Client: My target is holo-[acyl-carrier-protein] synthase from Synergistota: MIKGIGIDLCDIERMKKAAARAGFVERLFSKNEIAYAGDRADAALHYAAAFAAKEALAKAGGWGLGKMGLDACEVIRTEKGPIFNFSADFQSRLDEEGINQVFLSISHESGMAAAMVVLEG

The starting design is a nanobody: QVQLVESGGGMVQPGGSLRLSCAASGFAFSNNIMHWVRRAPGKGPEWVSTISMRGRYKSYADSVEGRFTISRDNAKNTLYLQMNSLKPEDTALYYCAKLGSDNPRRGPYYWGQGTQVTVSS

The two are predicted to dock like this:
């Protein structure tokens, strides 16, 4: 049963400008996310994608990014595509809401990173 | 089976240097972000350093920045920590760590057995 769907778009150039500010990426992203982006020629693309993923998750659950918290999750890149890794506290919330599976897809085109999240219970 | 084996610890006087190694097997080392974590006597785990898959991005805890250098050799499946200007407060059991699997919703970090570093005045 689908419990929620969320989609978000993040402008890569706007993210690039924001990421140049001291402390910005450290506030939004985990050490794993920053290390992944720092290995890539287009770090801003990966920051934009991770941010879009977090927004899409917050929309899918109806929480909003503020109530969900930026530390609830991190986006991990695997050979089979991107996934979330959740904090223990947030995993408990997902369990309480009957959410058993979280699906994530990321794409980019024309200067925008897009993320879609499906919650299944 | 994932294996992480730390070595290179020992006793050293304040101001001294040590180089820790972490031999990795049982997984695609070059596809993993790696971390150093330490546990001082009677304290919980403390993050020390992170290195990206290709080594282009490195980050350090404030307490060790400027003194420690993380590096990796992907051809040898080995992670390193060069520790200079050692202080008594650096005394701890040092572990290398990775995120659990390519595709966990909530994968645990894998840890080695640790290598003891003792800085005695």
């Amino acid at each position: 049963m689908i419990k929620g769907i969320g989609i978000d778009l993040c402008d890569i150039e706007r993210m690039k400008k924001a990421a140049a500010r001291a402390g910005f990426v450290e506030r939004l992203f985990s050490k794993n996310e920053i290390a992944y982006a720092g290995d890539r020629a287009d770090a801003a693309l990966h920051y934009a994608a991770a941010f879009a993923a977090k927004e899409a998750l917050a929309k899918a659950g109806g929480w909003g990014l503020g109530k969900m918290g930026l530390d609830a999750c991190e986006v991990i890149r695997t050979e089979k595509g991107p996934i979330f890794n959740f904090s223990a506290d947030f995993q408990s919330r997902l369990d309480e809401e009957g959410i058993n599976q979280v699906f994530l897809s990321i794409s980019h085109e024309s200067g925008m990173a897009a993320a879609m999240v499906v919650l299944e219970g | 089976q994932v294996q992480l084996v730390e070595s290179g610890g020992g006793m050293v006087q304040p101001g001294g240097s040590l180089r820790l190694s972490c031999a990795a097997s049982g997984f695609a080392f070059s596809n993993n972000i790696m971390h150093w974590v330490r546990r001082a006597p009677g304290k919980g785990p403390e993050w020390v350093s992170t290195i990206s898959m290709r080594g282009r991005y490195k980050s350090y805890a404030d307490s060790v920045e400027g003194r420690f250098t993380i590096s990796r050799d992907n051809a040898k499946n080995t992670l390193y920590l060069q520790m200079n200007s050692l202080k008594p407060e650096d005394t701890a059991l040092y572990y290398c760590a990775k995120l659990g699997s390519d595709n966990p919703r909530r994968g645990p970090y894998y840890w080695g057995q640790g290598t003891q570093v003792t800085v005695s005045s």

How does it sit?

Consultant: Every structure and binding effect discussed here is computed rather than measured. Numbering runs sequentially along each chain, without an antibody scheme.

The binder's CDR1 and CDR2 loops meet a target helix. Binder Ile33, Ser52, Met53 and Tyr57 cover the stretch from target Asn32 to Asp39, while framework Trp47 rests against target Lys31. CDR2 surrounds Asp39 with hydrogen bonds, and binder His35 and Tyr109 both hydrogen-bond to Asn32. Binder Asn31 reaches target Glu79, and CDR3 lies across the strands carrying target Ile76, Ile83 and Phe86.

This is our template until a better design replaces it.

Client: Binder Tyr109, in CDR3, hydrogen-bonds to target Asn32. Sort Y109F into one of three predicted bins: stronger binder, weaker binder, or no change.

Consultant: Weaker binder, by a wide margin, with no reliable pose. Phenylalanine keeps the ring and loses only the hydroxyl, which suggests that the bond to Asn32 matters. Tyrosine stays.

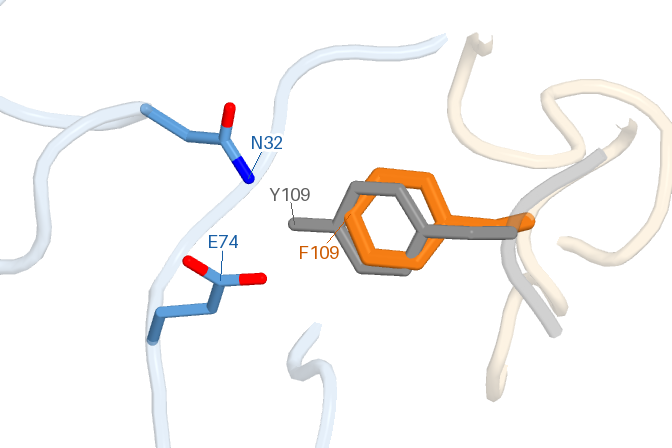
Y109F beside target Asn32 and Glu74, with the old side chain gray, the new one orange and target residues blue. The close-ups each come from a single predicted structure, whose polar contacts are dashed; only those that persist from model to model count as bonds in the text.

Client: Binder Asp102, also in CDR3, has no steady contact with the target. Would D102G be expected to bind any differently from the template?

Consultant: Yes, more weakly, so it is dropped. Glycine finds no partner either, while binder Arg105 gains a salt bridge to target Asp95 and loses its contact with target Gln101. Those contacts don't explain the decline; perhaps glycine loosens the loop.

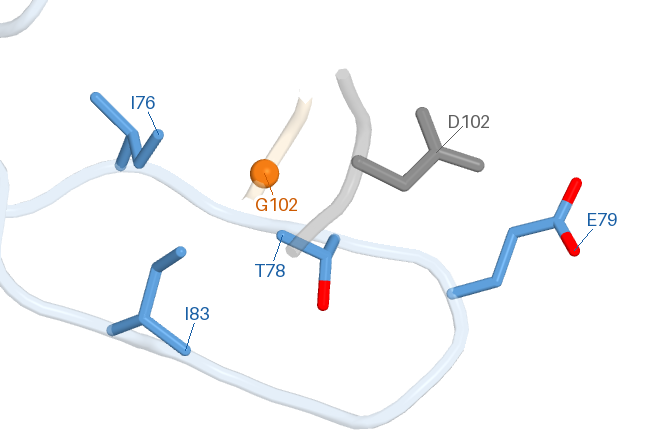
D102G with target Ile76, Thr78, Glu79 and Ile83.

Client: In CDR2, binder Tyr57 lies against target Ile34, Ala35 and Gly38. Does Y57N do anything to predicted binding?

Consultant: Yes, it weakens it greatly, and the binder's placement becomes uncertain. Small residues such as alanine and glycine leave a flat patch of helix that a ring can cover. Asparagine is probably too short and polar for that.

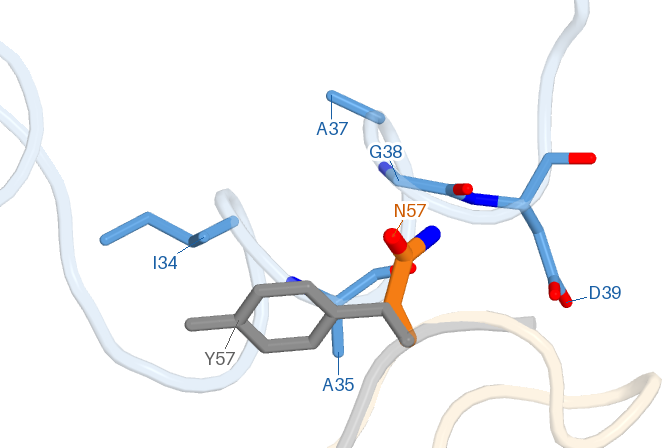
Y57N laid onto the template's pose, with target Ile34, Ala35, Ala37, Gly38 and Asp39.

Client: Binder Met53, in CDR2, leans on target Tyr36, and its backbone hydrogen-bonds to target Asp39. Frankly, is M53Y bad news?

Consultant: Yes, predicted binding suffers badly, and no dependable complex emerges. Methionine can bend to fit against Tyr36, whereas a rigid ring may crowd it and displace the backbone from Asp39.

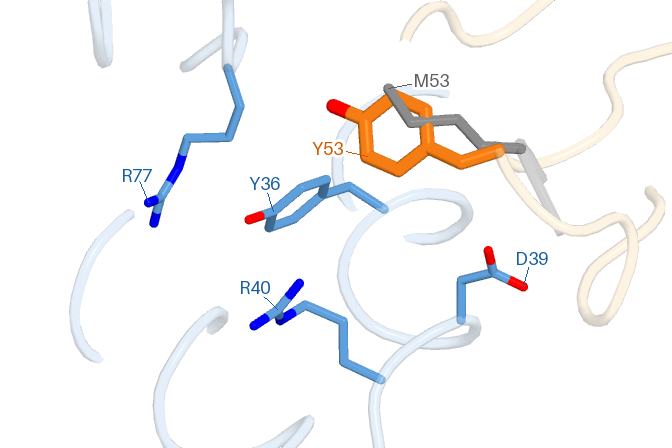
M53Y with target Tyr36, Asp39, Arg40 and Arg77.

Client: Binder Thr50, in CDR2, only grazes target Lys31 and Ala35. Where do the predictions put T50A: stronger, weaker or unchanged?

Consultant: Much weaker, without a settled pose. Such faint contacts don't account for so large a loss. Threonine's branched, hydroxyl-bearing side chain may brace neighbouring binder residues that face the helix.

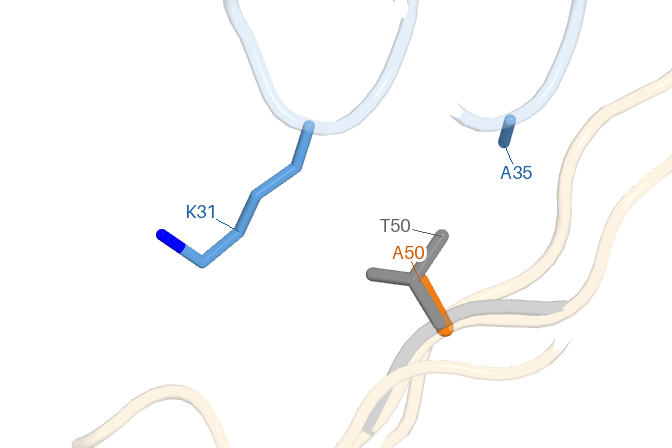
T50A placed on the template's pose, with target Lys31 and Ala35.

Client: Return to binder Tyr109 and its bond to target Asn32. Would Y109H leave modelled binding any different?

Consultant: Yes, far weaker, with no trustworthy placement. Histidine can form hydrogen bonds, but its ring nitrogens probably fall short of where the tyrosine hydroxyl reaches.

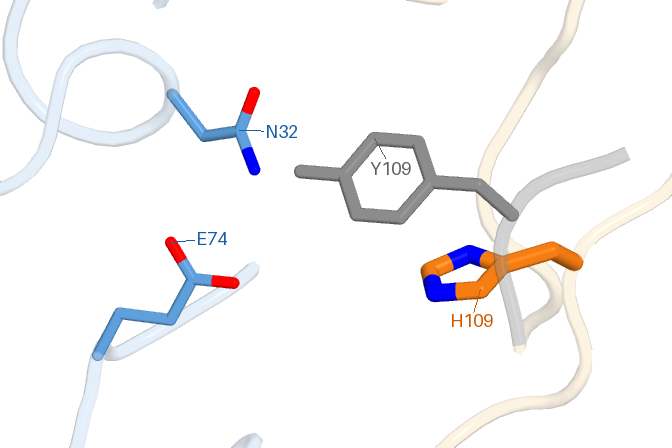
Y109H with target Asn32 and Glu74.

Client: In CDR3, binder Arg105 pairs backbone to backbone with target Phe86, hydrogen-bonds to the backbone of target Asn100 and touches target Gln101. Does R105F affect binding at all?

Consultant: Yes, it is predicted to weaken it sharply, leaving the pose unresolved. Phenylalanine could in principle keep the backbone pairing, so the likely loss is arginine's flexible reach and charged, hydrogen-bonding tip.

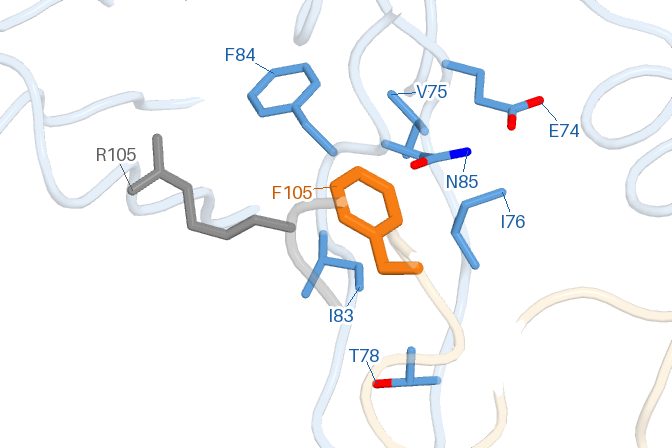
R105F laid onto the template's pose, with target residues including Ile76, Ile83, Phe84 and Asn85.

Client: Next door, binder Pro104 sits against target Ile83. Is P104I bad news for binding?

Consultant: Yes, computed binding falls steeply, and there is no convincing pose. Isoleucine is hydrophobic enough for that partner, so proline's compact shape or its restraint on the loop may be what counts.

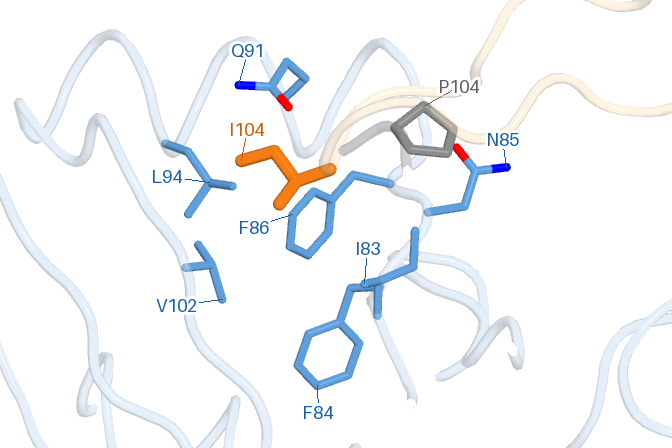
P104I overlaid on the template's pose, with target residues including Ile83, Phe86, Gln91 and Leu94.

Client: Binder Ala28, in CDR1, makes no lasting target contact. Which bin does A28T fall into: stronger, weaker or no change?

Consultant: Stronger, as modelled, and this design becomes the template. Thr28 makes no lasting contact either. Elsewhere, binder Arg105 leaves target Gln101, settles against target Gln91 and forms a salt bridge with target Asp95. That bridge also appears with D102G, which fares worse, so the contacts offer no clear explanation.

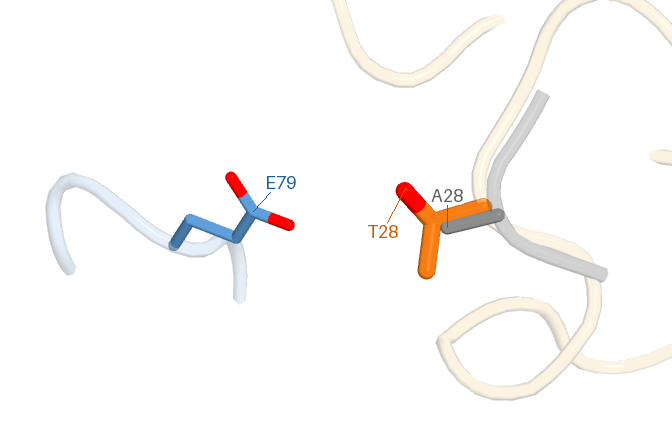
A28T with target Glu79.

Client: Binder Ile33, in CDR1, nestles against target Asn32, Ala35 and Tyr36. Would I33V bind any differently from the new template?

Consultant: Yes, far more weakly in the prediction, so isoleucine stays. Valine keeps only the contact with Ala35. Being one carbon smaller, it apparently cannot span the helical turn from Asn32 to Tyr36.

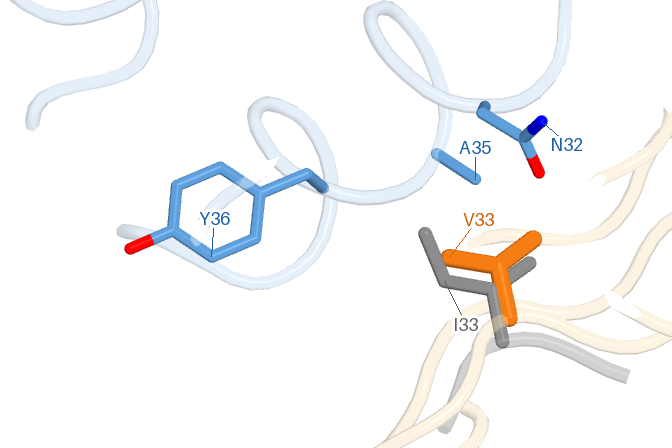
I33V with target Asn32, Ala35 and Tyr36.

Client: In this template, binder Arg106 of CDR3 just brushes target Asn85, Phe86 and Ala88. Does R106G do anything to binding?

Consultant: Yes, it strengthens predicted binding, and it joins A28T in the template. Gly106 makes a backbone-to-backbone hydrogen bond with target Phe84. Shedding a bulky, little-used side chain and gaining backbone freedom probably lets the loop approach the strand's edge.

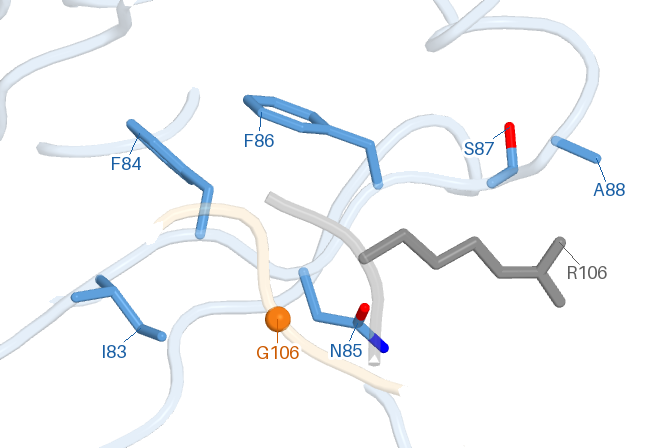
R106G with target Ile83 through Ala88.

Client: Binder Tyr109 still hydrogen-bonds to target Asn32 in that template. Plainly, is Y109N bad news?

Consultant: Yes, modelled binding suffers heavily, and the binder has no clear position. Asparagine offers hydrogen-bonding groups, but presumably too close to the backbone, and it has no ring to fill the space.

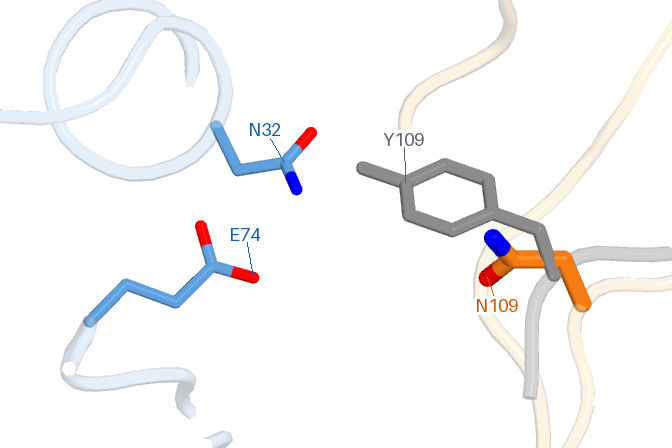
Y109N with target Asn32 and Glu74.

Client: Take Y109H again, replacing that same partner of target Asn32, now with A28T and R106G present. Stronger, weaker or no change?

Consultant: Much weaker by prediction, again with an uncertain pose, so the gains elsewhere don't rescue it. Together, phenylalanine, histidine and asparagine suggest that this position needs both tyrosine's length and its hydroxyl.

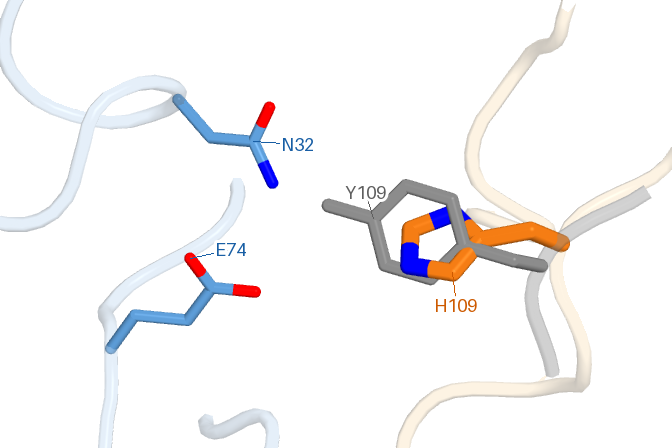
Y109H in the updated template, with target Asn32 and Glu74.

Client: Binder Ser52, in CDR2, tucks against target Ala35 and Asp39 and hydrogen-bonds to the latter. Would S52Y change how well the design binds?

Consultant: Yes, it is expected to bind far more weakly, and no credible pose remains. Tyrosine has a hydroxyl too, but carries it much farther out, and its ring probably pushes CDR2 off the helix.

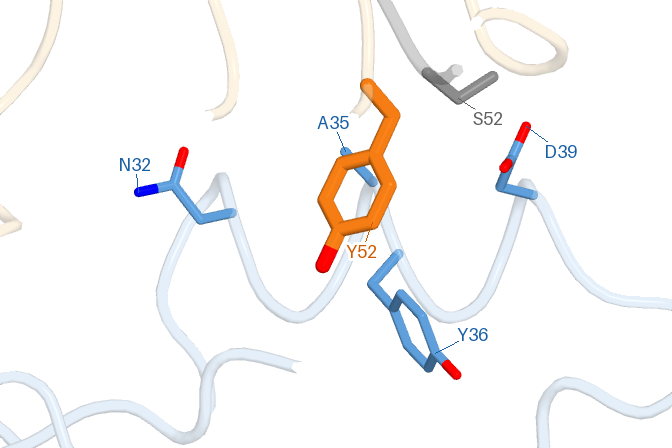
S52Y with target Asn32, Ala35, Tyr36 and Asp39.

Client: Back at binder Tyr57, which covers target Ile34, Ala35 and Gly38, does Y57D have any effect?

Consultant: Yes, it greatly weakens computed binding, leaving the placement in doubt. As with asparagine, losing the broad ring is the likely cause. A negative charge near target Asp39 may add to the cost.

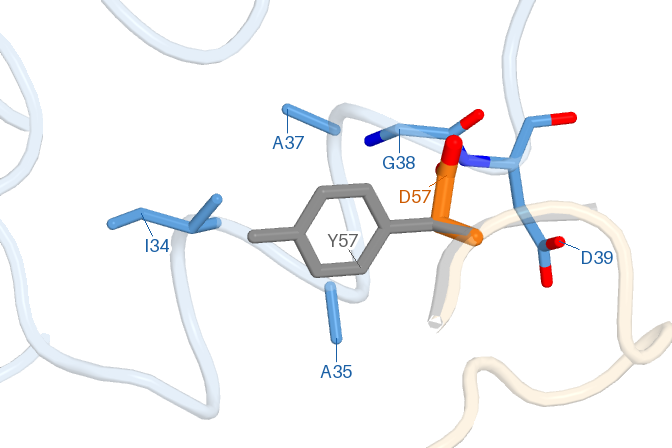
Y57D placed on the template's pose, with target Ile34, Ala35, Ala37, Gly38 and Asp39.

Client: Binder Met53 meets target Tyr36 and bonds through its backbone to target Asp39. Is M53F bad news for binding?

Consultant: Yes, the prediction is far poorer, with no well-defined pose. Since phenylalanine and tyrosine both do badly here, the trouble seems to be the bulky ring itself.

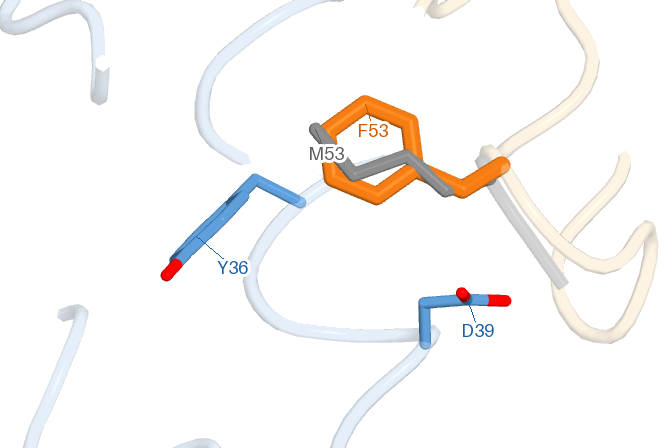
M53F with target Tyr36 and Asp39.

Client: Binder Ser101, in CDR3, scarcely reaches target Thr78. How would you sort S101I: stronger binder, weaker binder or no change?

Consultant: A stronger predicted binder, so the substitution is kept. Ile101 now presses against Thr78. Its larger, nonpolar side chain probably fills a gap beside that target loop, where threonine's methyl group offers a suitable surface.

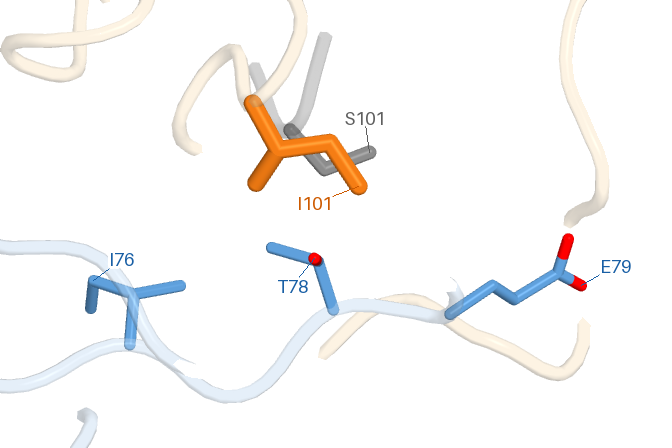
S101I with target Ile76, Thr78 and Glu79.

Client: Which design ranks highest overall?

Consultant: The one combining A28T, S101I and R106G: QVQLVESGGGMVQPGGSLRLSCAASGFTFSNNIMHWVRRAPGKGPEWVSTISMRGRYKSYADSVEGRFTISRDNAKNTLYLQMNSLKPEDTALYYCAKLGIDNPRGGPYYWGQGTQVTVSS

It ranks far above the start, and its interface is predicted with confidence. The helix contacts are largely unchanged, while CDR3 sits differently. Binder Leu99 touches target Ile76 and Asn85, and the backbones of binder Gly106 and Gly107 hydrogen-bond to target Phe84 and Asn85, respectively. Binder Arg105 lies along target Phe86, Gln91 and Leu94, hydrogen-bonds to Gln91 and forms the salt bridge with Asp95.

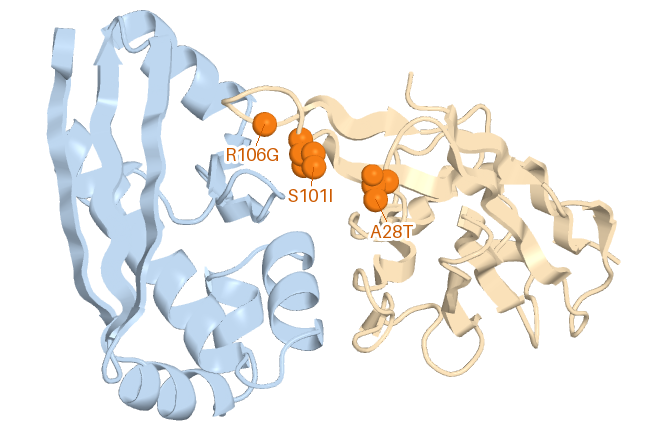
The whole final complex, with the target pale blue, the binder pale orange and the side chains that differ from the start as orange spheres.

Client: So what does this target want from a binder?

Consultant: Along the helix, the predictions favor a close fit. That means binder Ile33 spanning a turn, a small Ser52 bonding to target Asp39, a flexible Met53 against target Tyr36, and Tyr57's ring over target Ala35 and Gly38. They also favor binder Tyr109 for its reach to target Asn32, and Thr50 despite its light contact.

Toward the strands and their surroundings, they favor a CDR3 with nonpolar bulk at 101, proline at 104, a long, positively charged arginine at 105, and glycine at 106 for backbone pairing. Binder Thr28 and Asp102 are preferred too, for reasons the contacts don't show.

They argue against aromatic rings at binder positions 52, 53 and 105, shorter side chains at 33, 50 and 57, and replacements for Tyr109 that keep only its ring or only its polarity.